Interviewer: This site on barstar, the barnase inhibitor from Micromonospora, sets acidic side chains and an arginine beside a hydrophobic helix face. A nanobody has to cover that face while giving the nearby charges partners.

The target is: MTVCRDAAPELPGATVLSGATARTRPALFAALAGALTLPAHLGSTWDALSDVLRDRLDAGPLTLLIIDAGELLVDEPTGQYALLFAVFGDLATSAPHPLRVVLHGASPADR

The starting nanobody, numbered sequentially along its chain, is: EVQLVESGGGLVQAGGSLRLSCVASGITISDHDMAWYRQPPGNERDWVATIAERLIAYADSVKGRFTVSRDNAKNTLYLQMNSLEPEDTATYYCWDGDEKIWGQGTLVTVSS

How do they meet?

Designer: The binder's CDR2 loop spans target Asp47 and the helix around Leu83, while CDR1 reaches target Arg25. All structures here are computed, so every effect on binding is a prediction, not a measurement.

Interviewer: Binder Thr50 rests against target Gly79 and Leu83. What does Thr50→Ser do?

Designer: Predicted affinity is about the same, so the starting design remains our reference, the best so far. Serine keeps Leu83 but loses Gly79, perhaps offset by binder Leu55 reaching target Val87.

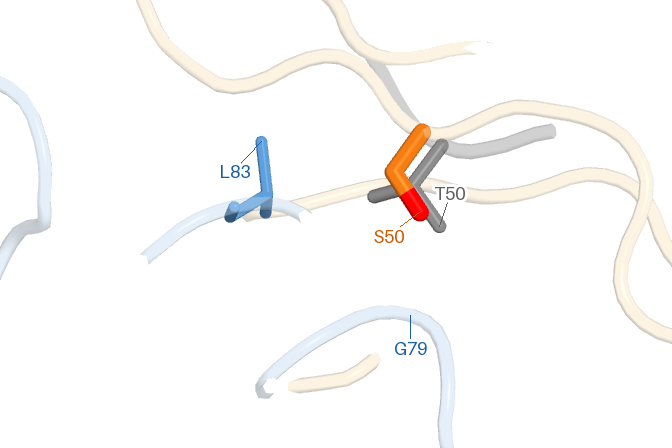
Thr50→Ser beside target Gly79 and Leu83, with the old side chain gray, the new one orange and target residues blue. Only one of the repeated predictions is pictured each time, with dashes for its possible hydrogen bonds; the text follows the consensus of the predictions, so the two can differ.

Interviewer: Binder Arg54 forms salt bridges with target Asp47 and Asp51, and binder Ala57 meets target Ala82. What about Thr50→Gln + Arg54→Gln + Ala57→Leu?

Designer: That variant greatly underperforms in silico and has no reliable pose. Removing the positive charge facing two aspartates is a plausible cause, though it isn't isolated.

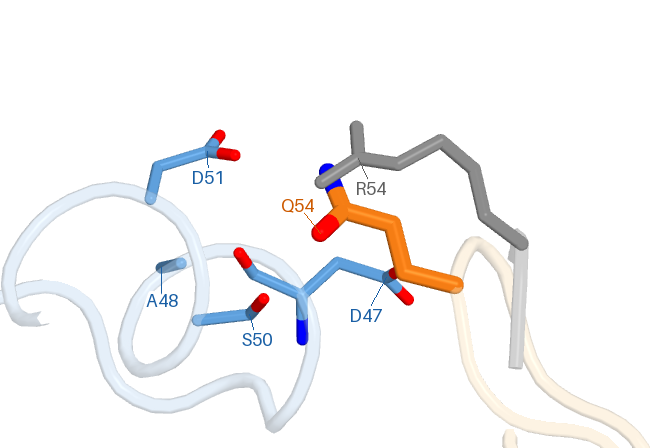
Arg54→Gln overlaid on the reference pose, near target Asp47 and Asp51.

Interviewer: And Asp33→Asn + Ala52→Val + Lys100→Gln? Asp33 pairs with target Arg25, Ala52 grazes target Asp47 and Leu83, and Lys100 brushes target Glu76.

Designer: Predicted affinity is far lower. With the placement uncertain, I can only suspect the lost charge pair or crowding at position 52.

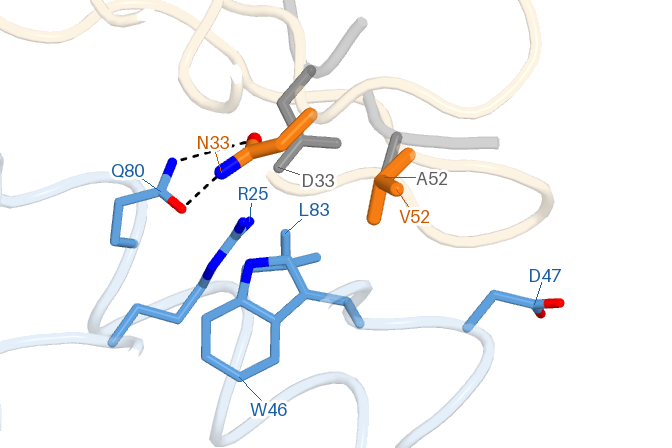
Asp33→Asn + Ala52→Val near target Arg25, Asp47 and Leu83.

Interviewer: What about Asp33→Thr alone, opposite target Arg25?

Designer: The modelled interaction gets much weaker, with no settled pose. Threonine cannot form a salt bridge, which suggests that the carboxylate helps anchor the binder.

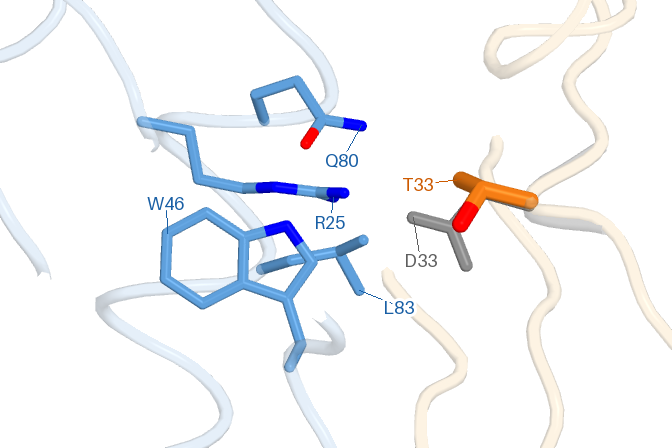
Asp33→Thr overlaid on the reference pose, near target Arg25 and Trp46.

Interviewer: Binder Ser30 has no steady contact, while Glu53 lies against target Asp47 and hydrogen-bonds to it through the binder backbone. How does Ser30→Gly + Glu53→Arg + Ala57→Leu fare?

Designer: It underperforms in silico by a wide margin. Arginine might be expected to relieve repulsion between the two acids, but there are no dependable contacts to explain the result.

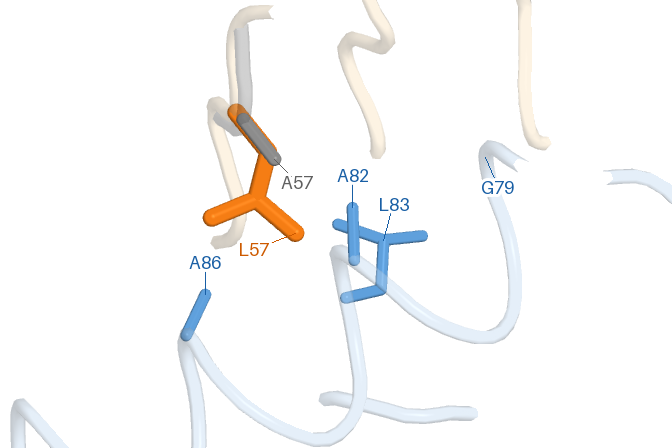
Ala57→Leu overlaid on the reference pose, near target Ala82, Leu83 and Ala86.

Interviewer: Take Ala52→Arg, where alanine only skims target Asp47 and Leu83.

Designer: Predicted affinity is much lower, and no clear pose emerges. Despite the acid nearby, there is probably too little room for arginine.

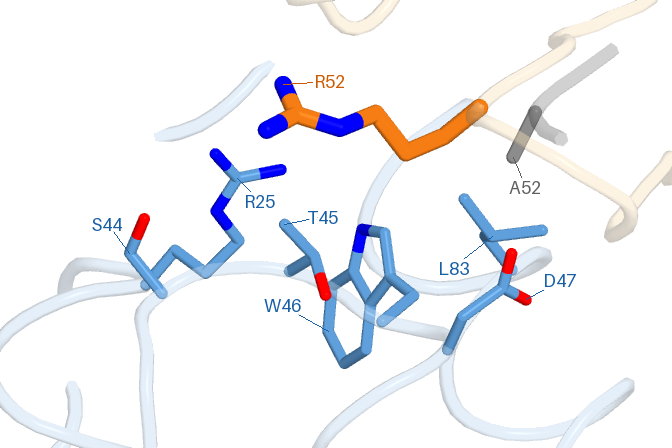
Ala52→Arg among target Trp46, Asp47 and Leu83.

Interviewer: And Glu53→Tyr, replacing the acid beside target Asp47?

Designer: The modelled interaction gets far weaker, leaving the binder's position unresolved. Removing the like charge is evidently not enough, and the aromatic ring may fit this loop poorly.

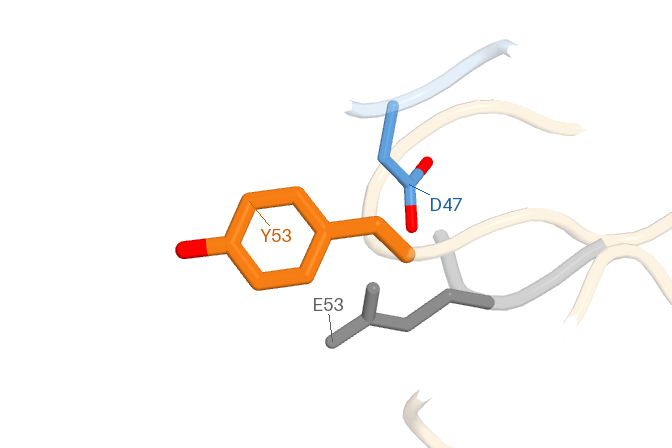
Glu53→Tyr beside target Asp47.

Interviewer: What about Arg54→Lys + Ile56→Leu + Ala57→Leu? Arg54 bridges the target aspartates, Ile56 grazes target Ala86, and Ala57 meets target Ala82.

Designer: This greatly underperforms in silico, without a trustworthy pose. Lysine keeps the charge, so arginine's reach and forked hydrogen-bonding group may matter, but either leucine could contribute.

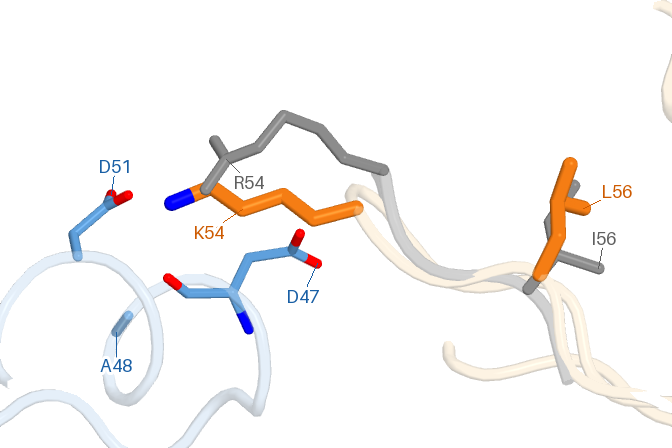
Arg54→Lys + Ile56→Leu overlaid on the reference pose, near target Asp47 and Asp51.

Interviewer: Binder Leu55 nestles against target Trp46 and Asp47, and positions 50 and 52 border target Leu83. What happens with Thr50→Trp + Ala52→Tyr + Leu55→His?

Designer: Predicted affinity is far lower. No arrangement is convincing, possibly because three rings overfill a closely fitting surface.

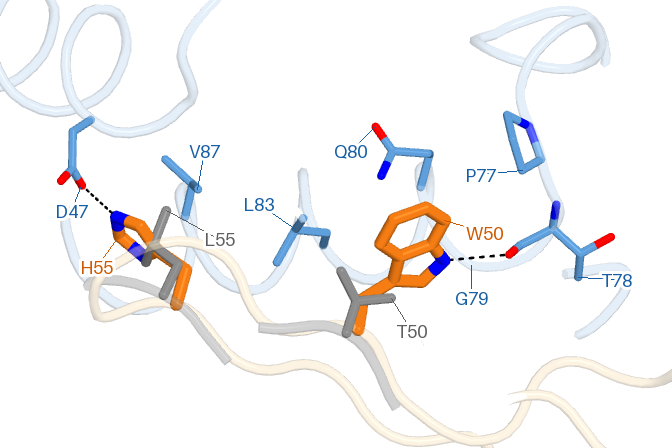
Leu55→His + Thr50→Trp near target Asp47, Gly79 and Leu83.

Interviewer: And Glu53→Arg + Leu55→Ile + Ala57→Asn, at residues touching target Asp47, Trp46 and Ala82?

Designer: The modelled interaction becomes much weaker, and its geometry is uncertain. Isoleucine branches closer to the backbone and asparagine brings polarity to a nonpolar patch, so either might disturb packing.

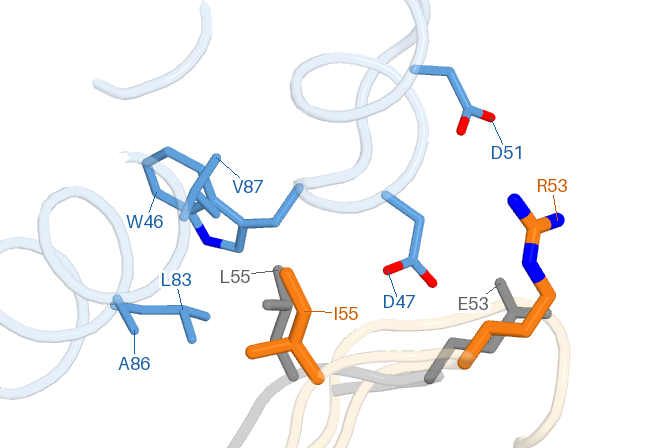
Leu55→Ile + Glu53→Arg near target Trp46, Asp47 and Asp51.

Interviewer: In CDR3, Gly97 makes no consistent target contact. What does Gly97→Ala do?

Designer: It outperforms the starting design in silico and becomes the reference. Alanine only brushes target Gln80, so the gain may owe more to a less flexible loop than to that contact.

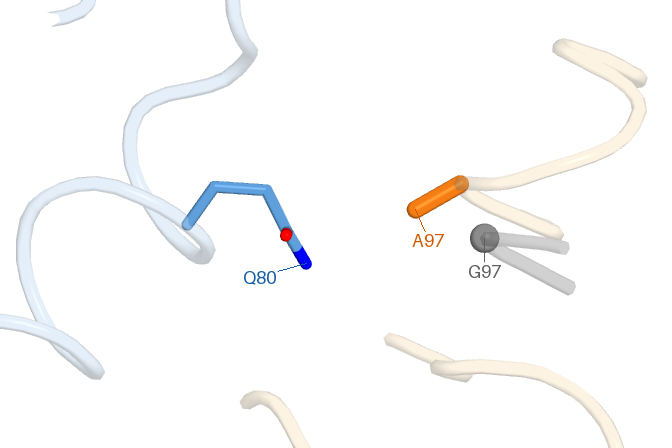
Gly97→Ala beside target Gln80.

Interviewer: With Ala97 in place, consider Thr50→Ser + Glu53→Lys + Arg54→His, at residues contacting target Leu83, Asp47 and Asp51.

Designer: Predicted affinity is much lower, with no dependable pose. Histidine is short and mostly neutral, so it probably cannot replace arginine's salt bridges, although Lys53 may also cost something.

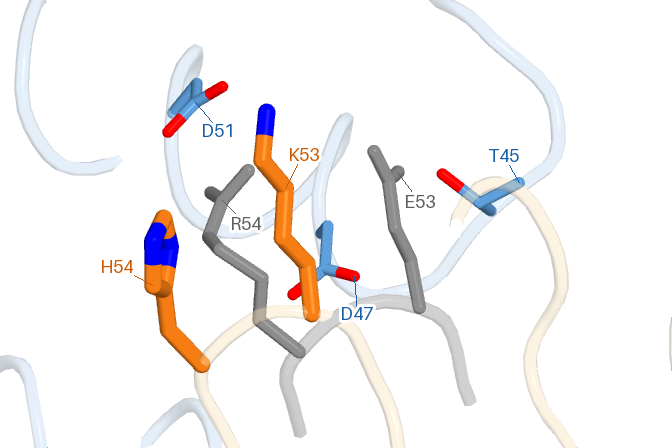
Arg54→His + Glu53→Lys near target Thr45, Asp47 and Asp51.

Interviewer: Binder Asp33 now also hydrogen-bonds to target Gln80, and Ala57 also touches target Leu83. What about Asp33→Ser + Leu55→Gly + Ala57→Leu?

Designer: In silico it underperforms heavily and cannot be placed reliably. It presumably gives up both the pairing with target Arg25 and the hydrophobic cover on target Trp46.

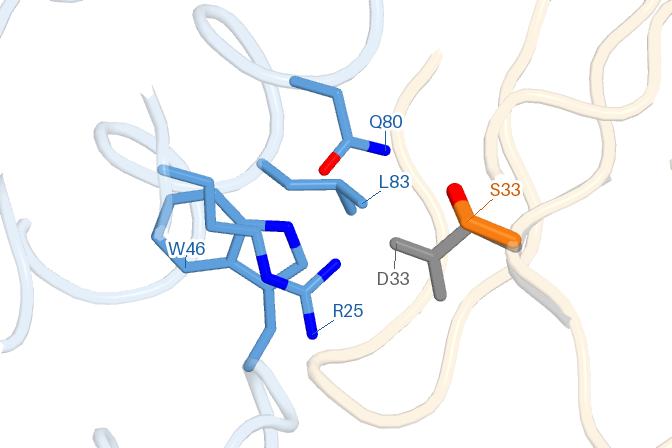
Asp33→Ser overlaid on the reference pose, near target Arg25 and Gln80.

Interviewer: And Glu53→Arg + Leu55→Arg + Ala57→Leu, along the stretch covering target Asp47, Trp46 and Ala82?

Designer: The modelled interaction gets far weaker. The new contacts are unclear, but a charge at position 55 may be poorly suited to its largely hydrophobic surroundings.

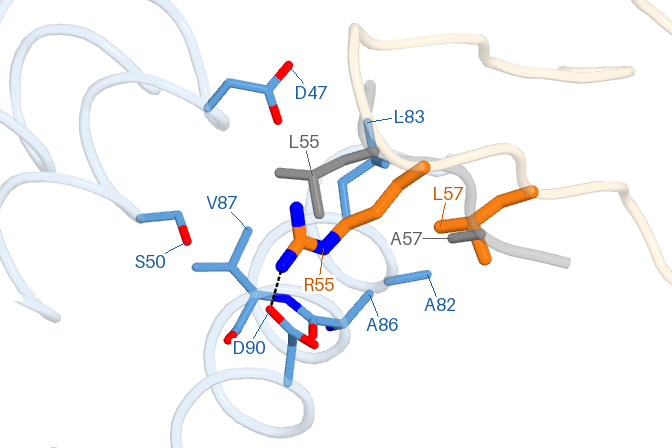
Leu55→Arg + Ala57→Leu near target Asp47, Leu83 and Val87.

Interviewer: How about Glu53→Arg + Arg54→His + Ile56→Leu? The first two contact target Asp47, and Ile56 lightly touches target Leu83 and Ala86.

Designer: Predicted affinity is far lower, and the pose is unresolved. One reading is that an arginine at 53 cannot stand in for the one at 54.

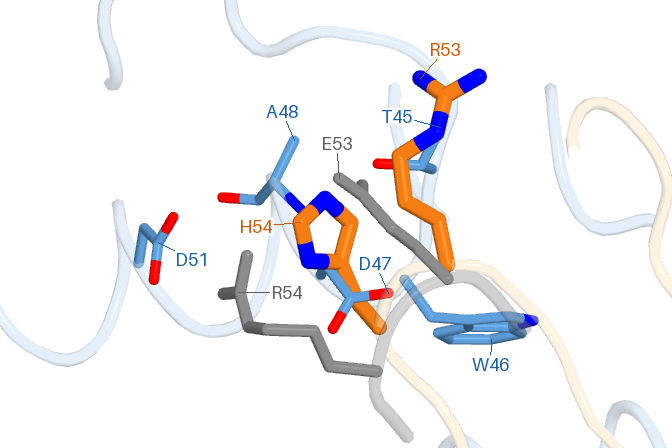
Arg54→His + Glu53→Arg overlaid on the reference pose, near target Asp47 and Asp51.

Interviewer: What about Ala57→Leu + Asp98→Asn + Lys100→Arg? Ala57 sits against target Ala82 and Leu83, while the two CDR3 residues have no steady partners.

Designer: This greatly outperforms the reference in silico and replaces it. Leu57 extends its packing to target Ala86, Asn98 hydrogen-bonds to target Ser44, and Arg100 forms a salt bridge with target Glu76. The pose shifts, bringing binder Asp33 against target Thr45 and Trp46 and breaking its bond to Gln80, while binder Thr50 leaves target Gly79. Engaging CDR3 probably helps, but no substitution earns the credit alone. Leu57 also appears in several variants with much lower predicted affinity, so its company seems to matter.

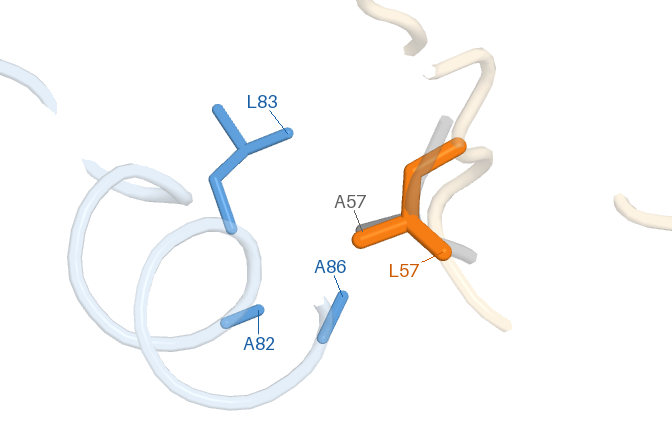
Ala57→Leu beside target Ala82, Leu83 and Ala86.

Interviewer: From there, what does Thr50→Ile + Ala52→Gly + Asn98→Ile do? Those residues respectively touch target Leu83, graze Asp47 and hydrogen-bond to Ser44.

Designer: Predicted affinity is higher, making this the reference. Ile50 covers target Gly79 and Leu83, Gly52 still skims target Asp47, and Ile98 trades hydrogen bonds for packing against target Ser44. In the framework, Asp46 gains a hydrogen bond to target Thr78, while Tyr37 loses one to target Gln80. Better nonpolar packing may explain the gain, as may binder Glu53's charge no longer sitting close to target Asp47.

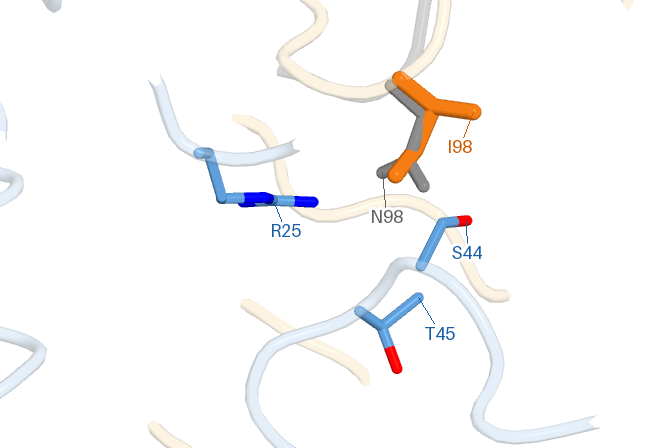
Asn98→Ile near target Arg25, Ser44 and Thr45.

Interviewer: And Asp33→Ser + Ile50→Val + Arg54→Ser, at the contacts with target Arg25, Leu83 and the two aspartates?

Designer: The modelled interaction gets much weaker, with no credible pose. Losing salt bridges from two loops seems a likelier cause than trimming isoleucine.

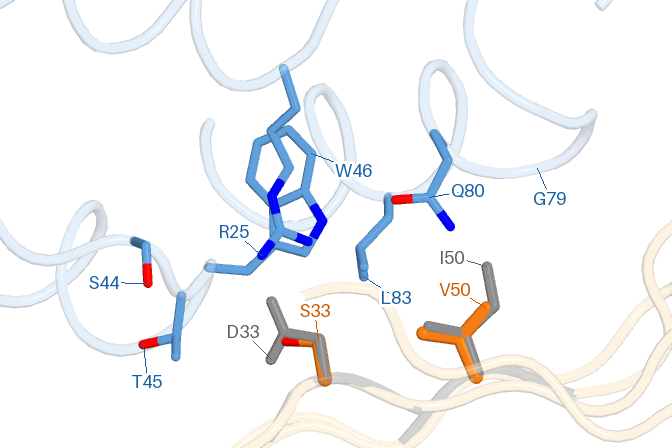
Asp33→Ser + Ile50→Val overlaid on the reference pose, near target Arg25, Gly79 and Leu83.

Interviewer: What about Glu53→Arg + Ile98→Glu + Arg100→Tyr, whose present partners are target Asp47, Ser44 and Glu76?

Designer: Predicted affinity is essentially unchanged, so the reference stays. Arg53 keeps the backbone hydrogen bond to target Asp47. Glu98 pairs with target Arg25 and hydrogen-bonds to Ser44, while Tyr100 lies against target Glu76 and hydrogen-bonds to it. One salt bridge may be compensating for the loss of another.

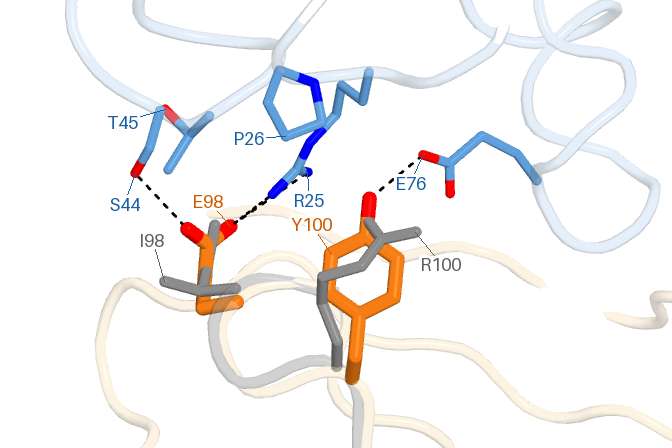
Ile98→Glu + Arg100→Tyr near target Arg25, Ser44 and Glu76.

Interviewer: Which design comes out best overall?

Designer: The one carrying Thr50→Ile + Ala52→Gly + Ala57→Leu + Gly97→Ala + Asp98→Ile + Lys100→Arg, with far higher predicted affinity than the start.

Its sequence is: EVQLVESGGGLVQAGGSLRLSCVASGITISDHDMAWYRQPPGNERDWVAIIGERLILYADSVKGRFTVSRDNAKNTLYLQMNSLEPEDTATYYCWDAIERIWGQGTLVTVSS

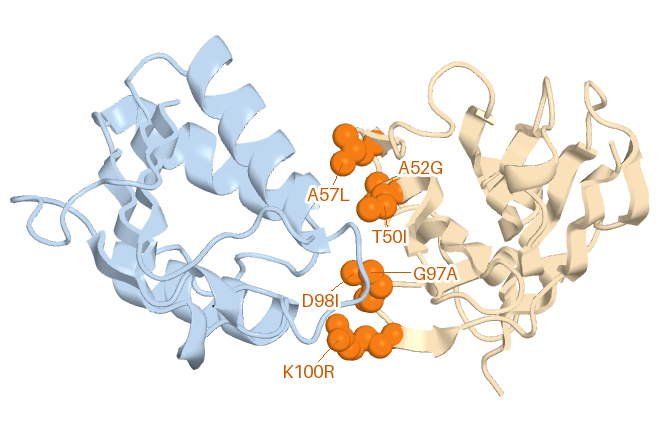
The final complex, with the target pale blue, the binder pale orange and side chains that differ from the start as orange spheres.

Interviewer: So what does this target want from a binder?

Designer: The predictions favor two charged anchors: binder Asp33 against target Arg25, and binder Arg54 across target Asp47 and Asp51. Only the first is supported by a single substitution.

They also favor aliphatic side chains on the hydrophobic face, with Ile50 over target Gly79 and Leu83, Leu55 against target Trp46, and Leu57 on target Ala82 and Leu83. Binder Tyr37, Trp47, Trp95 and Trp102, never varied here, surround the target stretch from Pro77 to Gln80. In CDR3, the models prefer alanine to glycine at 97, and accept more than one chemistry at 98 and 100 for reaching target Ser44 and Glu76.

They argue against neutralizing either anchor, adding bulk at 52 or placing tyrosine at 53, and less directly against replacing Leu55. Extra positive charge in CDR2 brings no predicted gain in these variants, so charges seem most useful where they reach a specific partner.